# A nanobody interface with a methylated-DNA–[protein]-cysteine S-methyltransferase

A loop tryptophan, surrounded by nanobody side chains in the starting complex, was the most distinctive residue of this site on the methylated-DNA–[protein]-cysteine S-methyltransferase from Bacteroidales. All structures and binding effects were computed, not measured.

Target sequence: MSNQERQSRYKIIPITVDDEKNLTIRYDSFDSIYGHIFVAATDKGICYLGIGDEPEMLEELKKRFLNAVLVKQKNQMIKDAVTQVSNPNATTEITFHLKGTEFQLNVWDELLNTKVGETCSYMHIAEKIGRPKAVRAVASAIGQNPVTFLIPCHRIIRSDGTLGGYYWGLDIKKKILKHESTI

Starting nanobody sequence: EVQLQASGGGFVQPGGSLRLSCAASGSTFGIYAIGWFRQAPGKEREFVSAIRTTGRGKSYYADSVKGRFTISRDNSKNTVYLQMNSLRAEDTATYYCAPLYRNGPPDEYDYWGQGTQVTVSS

Residues were numbered sequentially along each chain, not by an antibody scheme. Each mutant was made from and compared with the reference, the best design up to that point, initially the starting nanobody.

## CDR3 and the surface around target Ala139 and Gly143

Y101F removed the hydroxyl from binder Tyr101, a CDR3 residue lying against target Gly143 and Gln144. In predicted binding, it was neither a gain nor a loss, and it was not kept. Phe101 touched the same residues, suggesting that the hydroxyl contributed little.

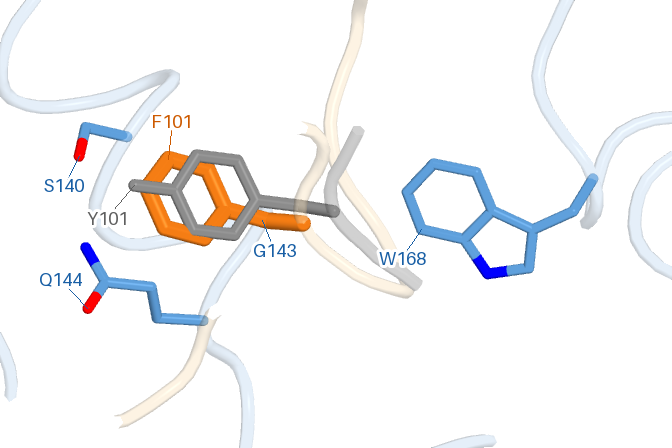
Y101F beside target Gly143 and Gln144, with the old side chain in gray, the new one in orange and target residues in blue. In every panel, a dashed line is a polar contact in that particular model; some don't hold up in repeat predictions, and the text doesn't count them.

Y109F made the same change at CDR3 Tyr109, which rested on target Tyr122, Val135, Arg136 and Ala139. The mutant was expected to bind about as tightly, and the reference stood. Phe109 retained these contacts except the one with Arg136, so this hydroxyl also appeared dispensable.

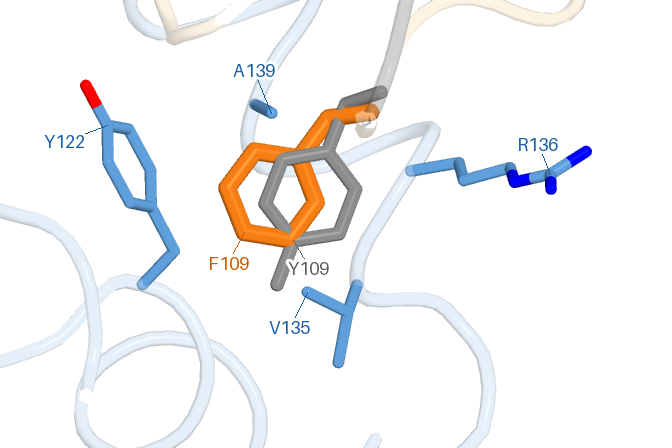
Y109F with target Tyr122, Val135, Arg136 and Ala139.

P106V replaced CDR3 Pro106, which adjoined target Tyr122 and Arg158. Predicted affinity stayed near that of the reference, and the mutation was not adopted. Val106 met target Tyr166 instead, while binder Pro105 took up contact with Tyr122, an exchange that may have roughly balanced.

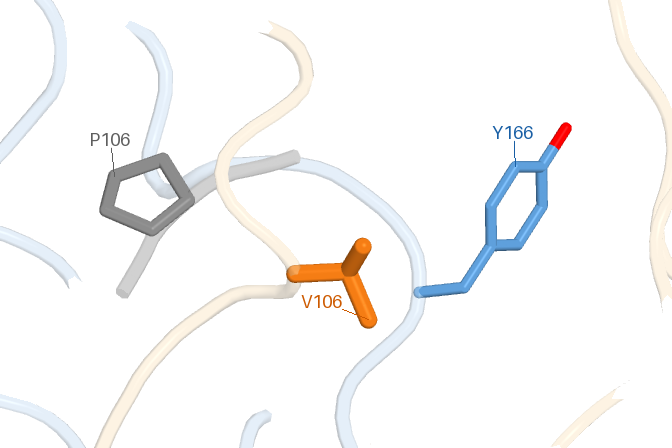
P106V near target Tyr166, with the previous binder superimposed on the new pose.

Y32D, Y109L and D110E were introduced together. CDR1 Tyr32 had touched target Trp168; in CDR3, Tyr109 had covered the patch around target Val135, and the Asp110 backbone had hydrogen-bonded to target Arg136. Modelled target engagement was comparable to that of the reference, which remained in place. Asp32 kept contact with Trp168 and added a hydrogen bond to it. Leu109 gave up the tyrosine's packing but bonded to Arg136 through its backbone, while Glu110 only grazed that arginine. Gains may have offset losses, although the individual effects could not be separated.

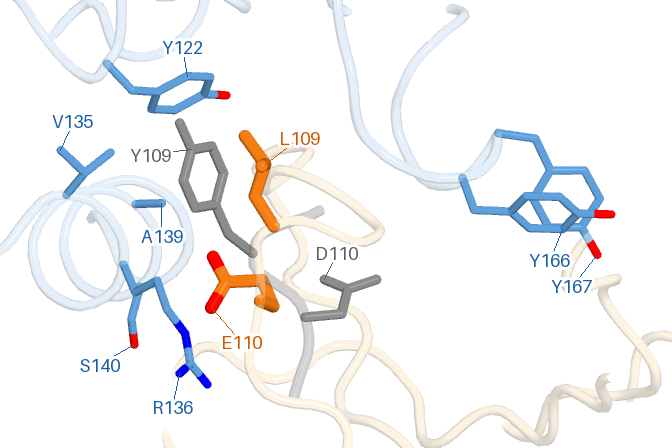
Y109L and D110E with target Tyr122, Val135, Arg136 and Ala139.

N103G removed the side chain of CDR3 Asn103, which sat against target Gly143, Thr148 and Cys153 and hydrogen-bonded to Thr148 and the Asn145 backbone. For predicted binding, this was a large step backward, and it was discarded. The mutant could not be placed reliably on the target, leaving its contacts unknown. Glycine plausibly removed an anchor while making the loop more flexible.

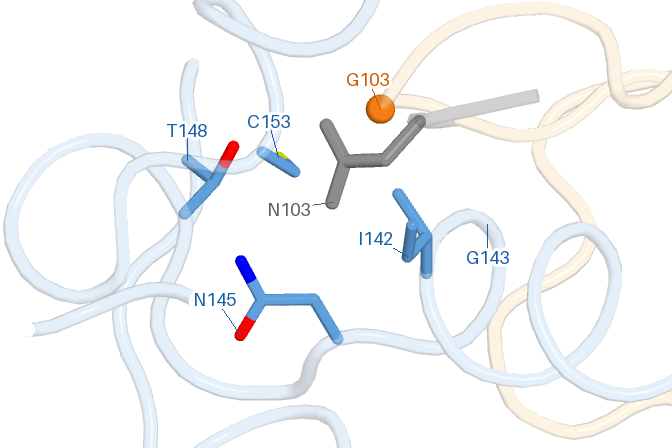
N103G with target Gly143, Asn145, Thr148 and Cys153.

G104A added a methyl group to CDR3 Gly104, which only brushed target Tyr122, Gly143 and Tyr167. With this mutation, the binder was expected to bind more tightly, and it became the reference. Ala104 still made only light contacts, now including target Ala139. Elsewhere, binder Ala33 and Arg52 gained contact with target Trp168, but other interactions lapsed. The contacts did not clearly explain the gain; alanine may have steadied the loop by restricting its backbone.

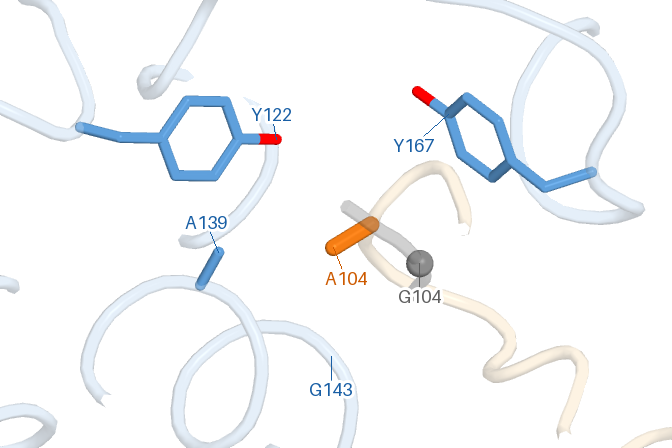
G104A among target Tyr122, Ala139, Gly143 and Tyr167.

Y101Q placed a flexible amide where the ring of binder Tyr101 lay over target Gly143 and Gln144. Predicted affinity was greatly diminished, and tyrosine was retained. Gln101 reached the same residues, although binder Glu108 lost contact with target Tyr122 and Arg158. Since phenylalanine had been tolerated, the position appeared to favor a flat aromatic ring, which can lie close against a helix at a glycine.

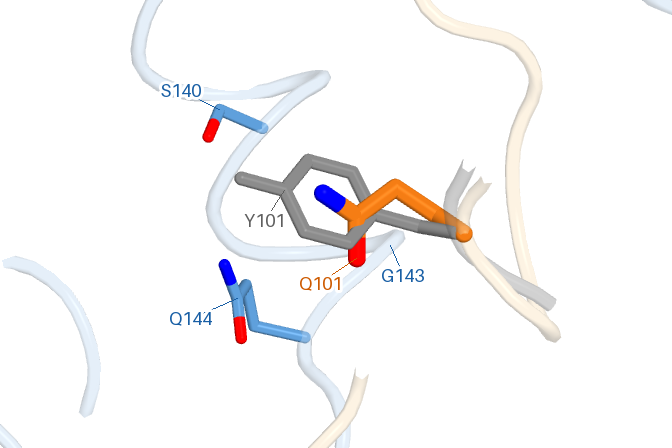
Y101Q beside target Ser140, Gly143 and Gln144.

## CDR2 at the acidic helix and the span of CDR3

T54F enlarged CDR2 Thr54, which touched Glu59 on a target helix. Modelled engagement improved, and the mutation joined G104A in the reference. Phe54 extended across target Glu56, Glu59, Glu60 and Lys63. Although charged at their tips, these side chains have nonpolar stems, which probably offered the ring a broad resting surface.

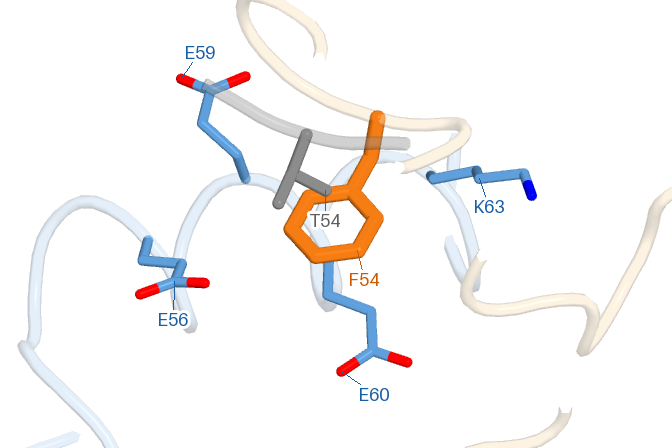
T54F with target Glu56, Glu59, Glu60 and Lys63.

R102N shortened and neutralized CDR3 Arg102. The arginine had formed a salt bridge with target Glu60 and hydrogen bonds to target Tyr48, Thr148 and the backbones of Leu49, Gly143 and Pro146, although it lay near the like-charged Arg64. In predicted binding, the mutation was a major setback, and it was set aside. No dependable bound arrangement emerged. Asparagine presumably lacked the reach and charge to sustain this network in an otherwise unchanged binder.

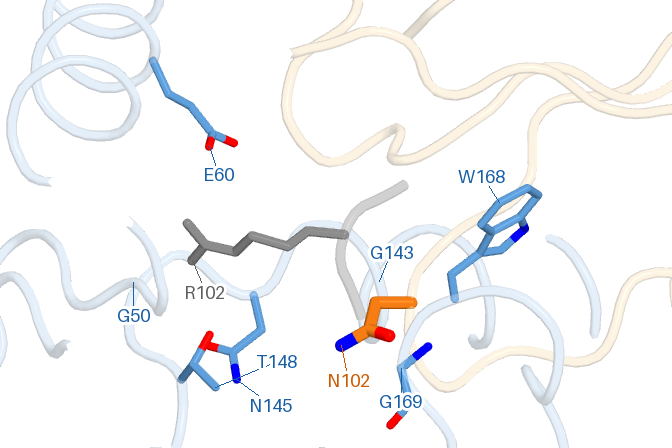
R102N with target Glu60, Gly143, Asn145 and Thr148.

Y109W enlarged binder Tyr109, which in this reference contacted target Ala139 and Ser140. The mutant was expected to bind far less tightly and was dropped. Trp109 left those residues and merely skimmed target Arg158, while binder Asn103 lost its packing against target Gly143. Phenylalanine had been tolerated earlier, as had leucine in combination, so the bulk of the indole was a likely cause.

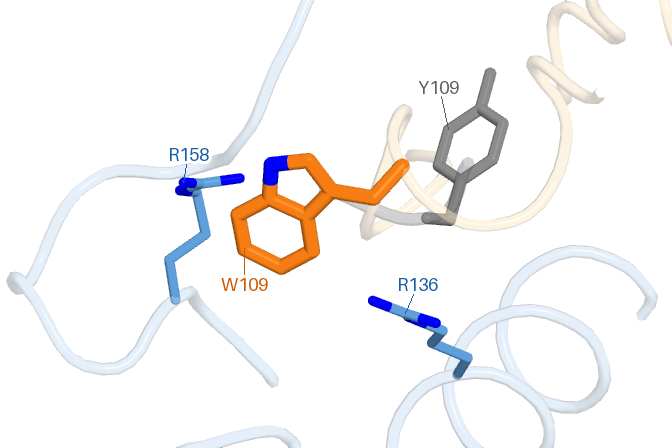
Y109W near target Arg136 and Arg158, with the previous binder superimposed on the new pose.

N103Q lengthened binder Asn103, which touched target Gly143 and Cys153 and hydrogen-bonded to Thr148 and the Gly143 and Asn145 backbones. Computed affinity declined, and the reference was unchanged. Gln103 kept only the Cys153 contact, suggesting that the extra methylene moved the amide out of register with its partners.

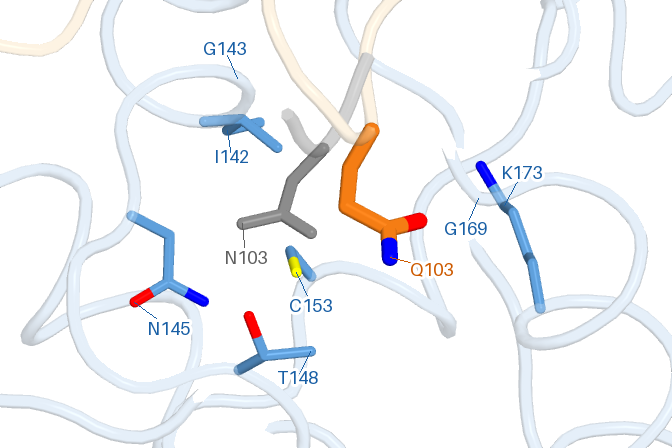
N103Q with target Gly143, Asn145, Thr148 and Cys153.

## The target's Trp168 loop and Glu56–Lys63 helix face

L100E introduced a carboxylate at CDR3 Leu100, which leaned on target Trp168. Predicted engagement was sharply reduced, and leucine was kept. Glu100 still touched Trp168 and hydrogen-bonded to the target Gly169 backbone, but the binder shifted and its Phe54 lost contact with target Glu59. The cost of partly burying a charge probably outweighed the new bond.

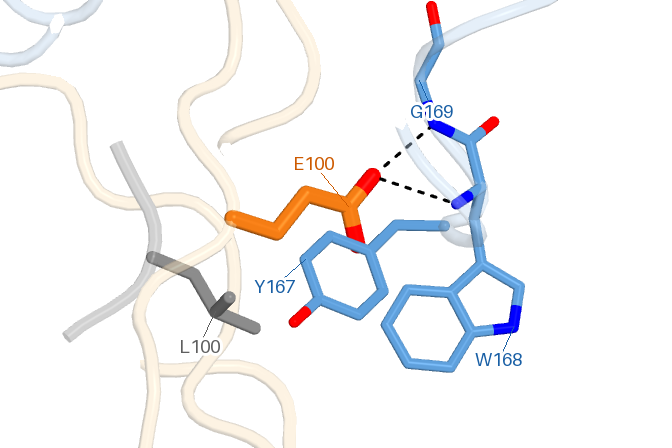
L100E beside target Tyr167, Trp168 and Gly169.

F54R put a positive charge where binder Phe54 spanned target Glu56, Glu59, Glu60 and Lys63. In terms of modelled binding, it fell far behind the reference and was not carried forward. Arg54 touched Glu56 and formed a salt bridge with Glu60, but no longer covered Glu59 or Lys63. Binder Asn103 also lost its hydrogen bond to target Thr148. Even on this acidic helix, charge pairing apparently could not replace the ring's coverage.

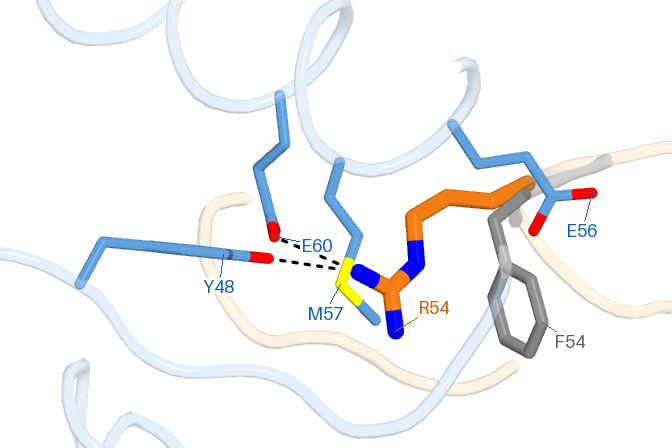
F54R with target Tyr48, Glu56, Met57 and Glu60, with the previous binder superimposed on the new pose.

T28A trimmed CDR1 Thr28, whose backbone hydrogen-bonded to target Lys63. The binder was expected to bind less tightly, so threonine stayed. Ala28 had no persistent target contact. Because the lost bond involved the backbone, the threonine side chain may have helped by positioning this part of CDR1.

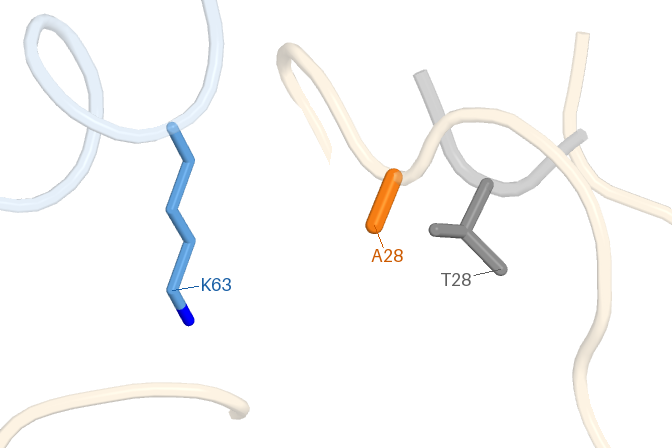
T28A near target Lys63.

## CDR1 and CDR3 between target Glu60 and Cys153

Y32K, R102N and N103F were combined in one mutant. Binder Tyr32 had hydrogen-bonded to target Glu56 and touched Glu60 and Trp168. Binder Arg102 had held its network around target Tyr48 and Glu60, and Asn103 its contacts with target Gly143, Asn145, Thr148 and Cys153. Predicted affinity improved over the reference, and all three mutations were kept.

Lys32 formed a salt bridge with target Glu60 while staying against Trp168, and Asn102 retained hydrogen bonds to target Thr148 and the Gly143 backbone. Phe103 settled among target Thr148, Cys153, His154, Gly169, Ile172, Lys173 and Ile176, with its backbone bonded to Lys173 and to the Trp168 backbone. Binder Ala50 and Leu100 lost contact with Trp168, and Phe54 with target Glu56.

R102N alone had been strongly unfavorable, so its effect evidently depended on the accompanying mutations. Lys32 may have replaced the arginine's charge pairing, while Phe103 may have supplied a largely nonpolar anchor that neither glycine nor glutamine could provide. No single mutation could be credited with the gain.

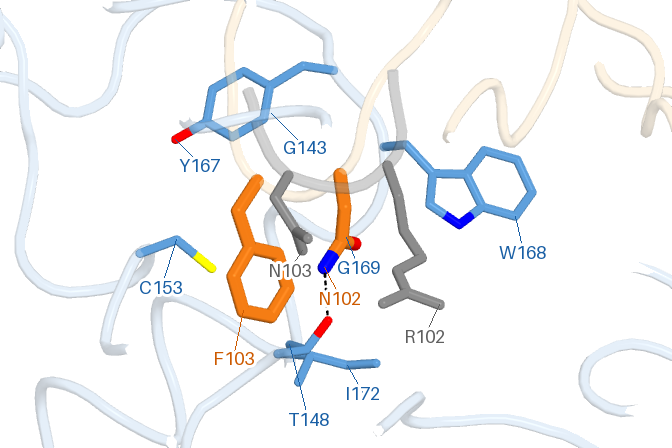
N103F and R102N with target Gly143, Thr148, Cys153, Trp168 and Ile172.

## The interface as a whole

The best design overall carried Y32K, T54F, R102N, N103F and G104A. It was predicted to bind far better than the starting nanobody, and its interface was modelled with confidence.

Final nanobody sequence: EVQLQASGGGFVQPGGSLRLSCAASGSTFGIKAIGWFRQAPGKEREFVSAIRTFGRGKSYYADSVKGRFTISRDNSKNTVYLQMNSLRAEDTATYYCAPLYNFAPPDEYDYWGQGTQVTVSS

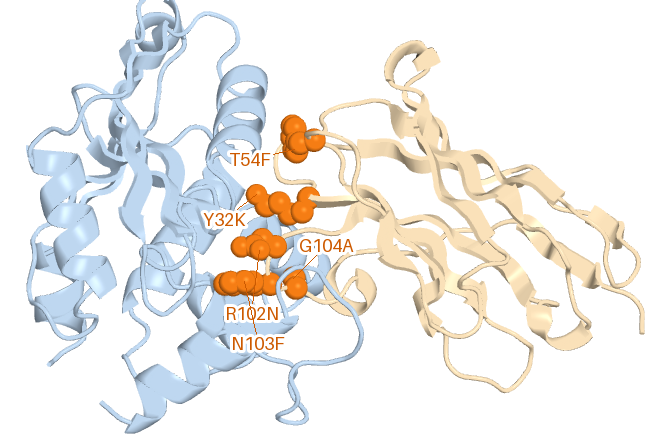
The final complex, with the target in pale blue, the binder in pale orange and side chains that differ from the start as orange spheres.

The predictions favored aromatic rings at binder position 54, across the stems of target Glu59, Glu60 and Lys63, and at position 101, over target Gly143 and Gln144. They also favored a positive partner for target Glu60 together with a well-fitted side chain beside Cys153. Binder Arg102 and Asn103 met these needs, but the combination of Lys32, Asn102 and Phe103 did better. Alanine was preferred to glycine at binder position 104, and threonine to alanine at 28. Target Trp168 remained surrounded, in the end by binder Lys32, Ala33, Arg52 and Tyr60.

Valine at binder position 106 and loss of the hydroxyl at 101 or 109 made little predicted difference. The predictions disfavored arginine at 54, glutamate at 100, glutamine at 101, glycine or glutamine at 103, tryptophan at 109, and asparagine at 102 on its own. A new salt bridge or hydrogen bond was not enough in itself to improve predicted binding when the surrounding fit was disturbed.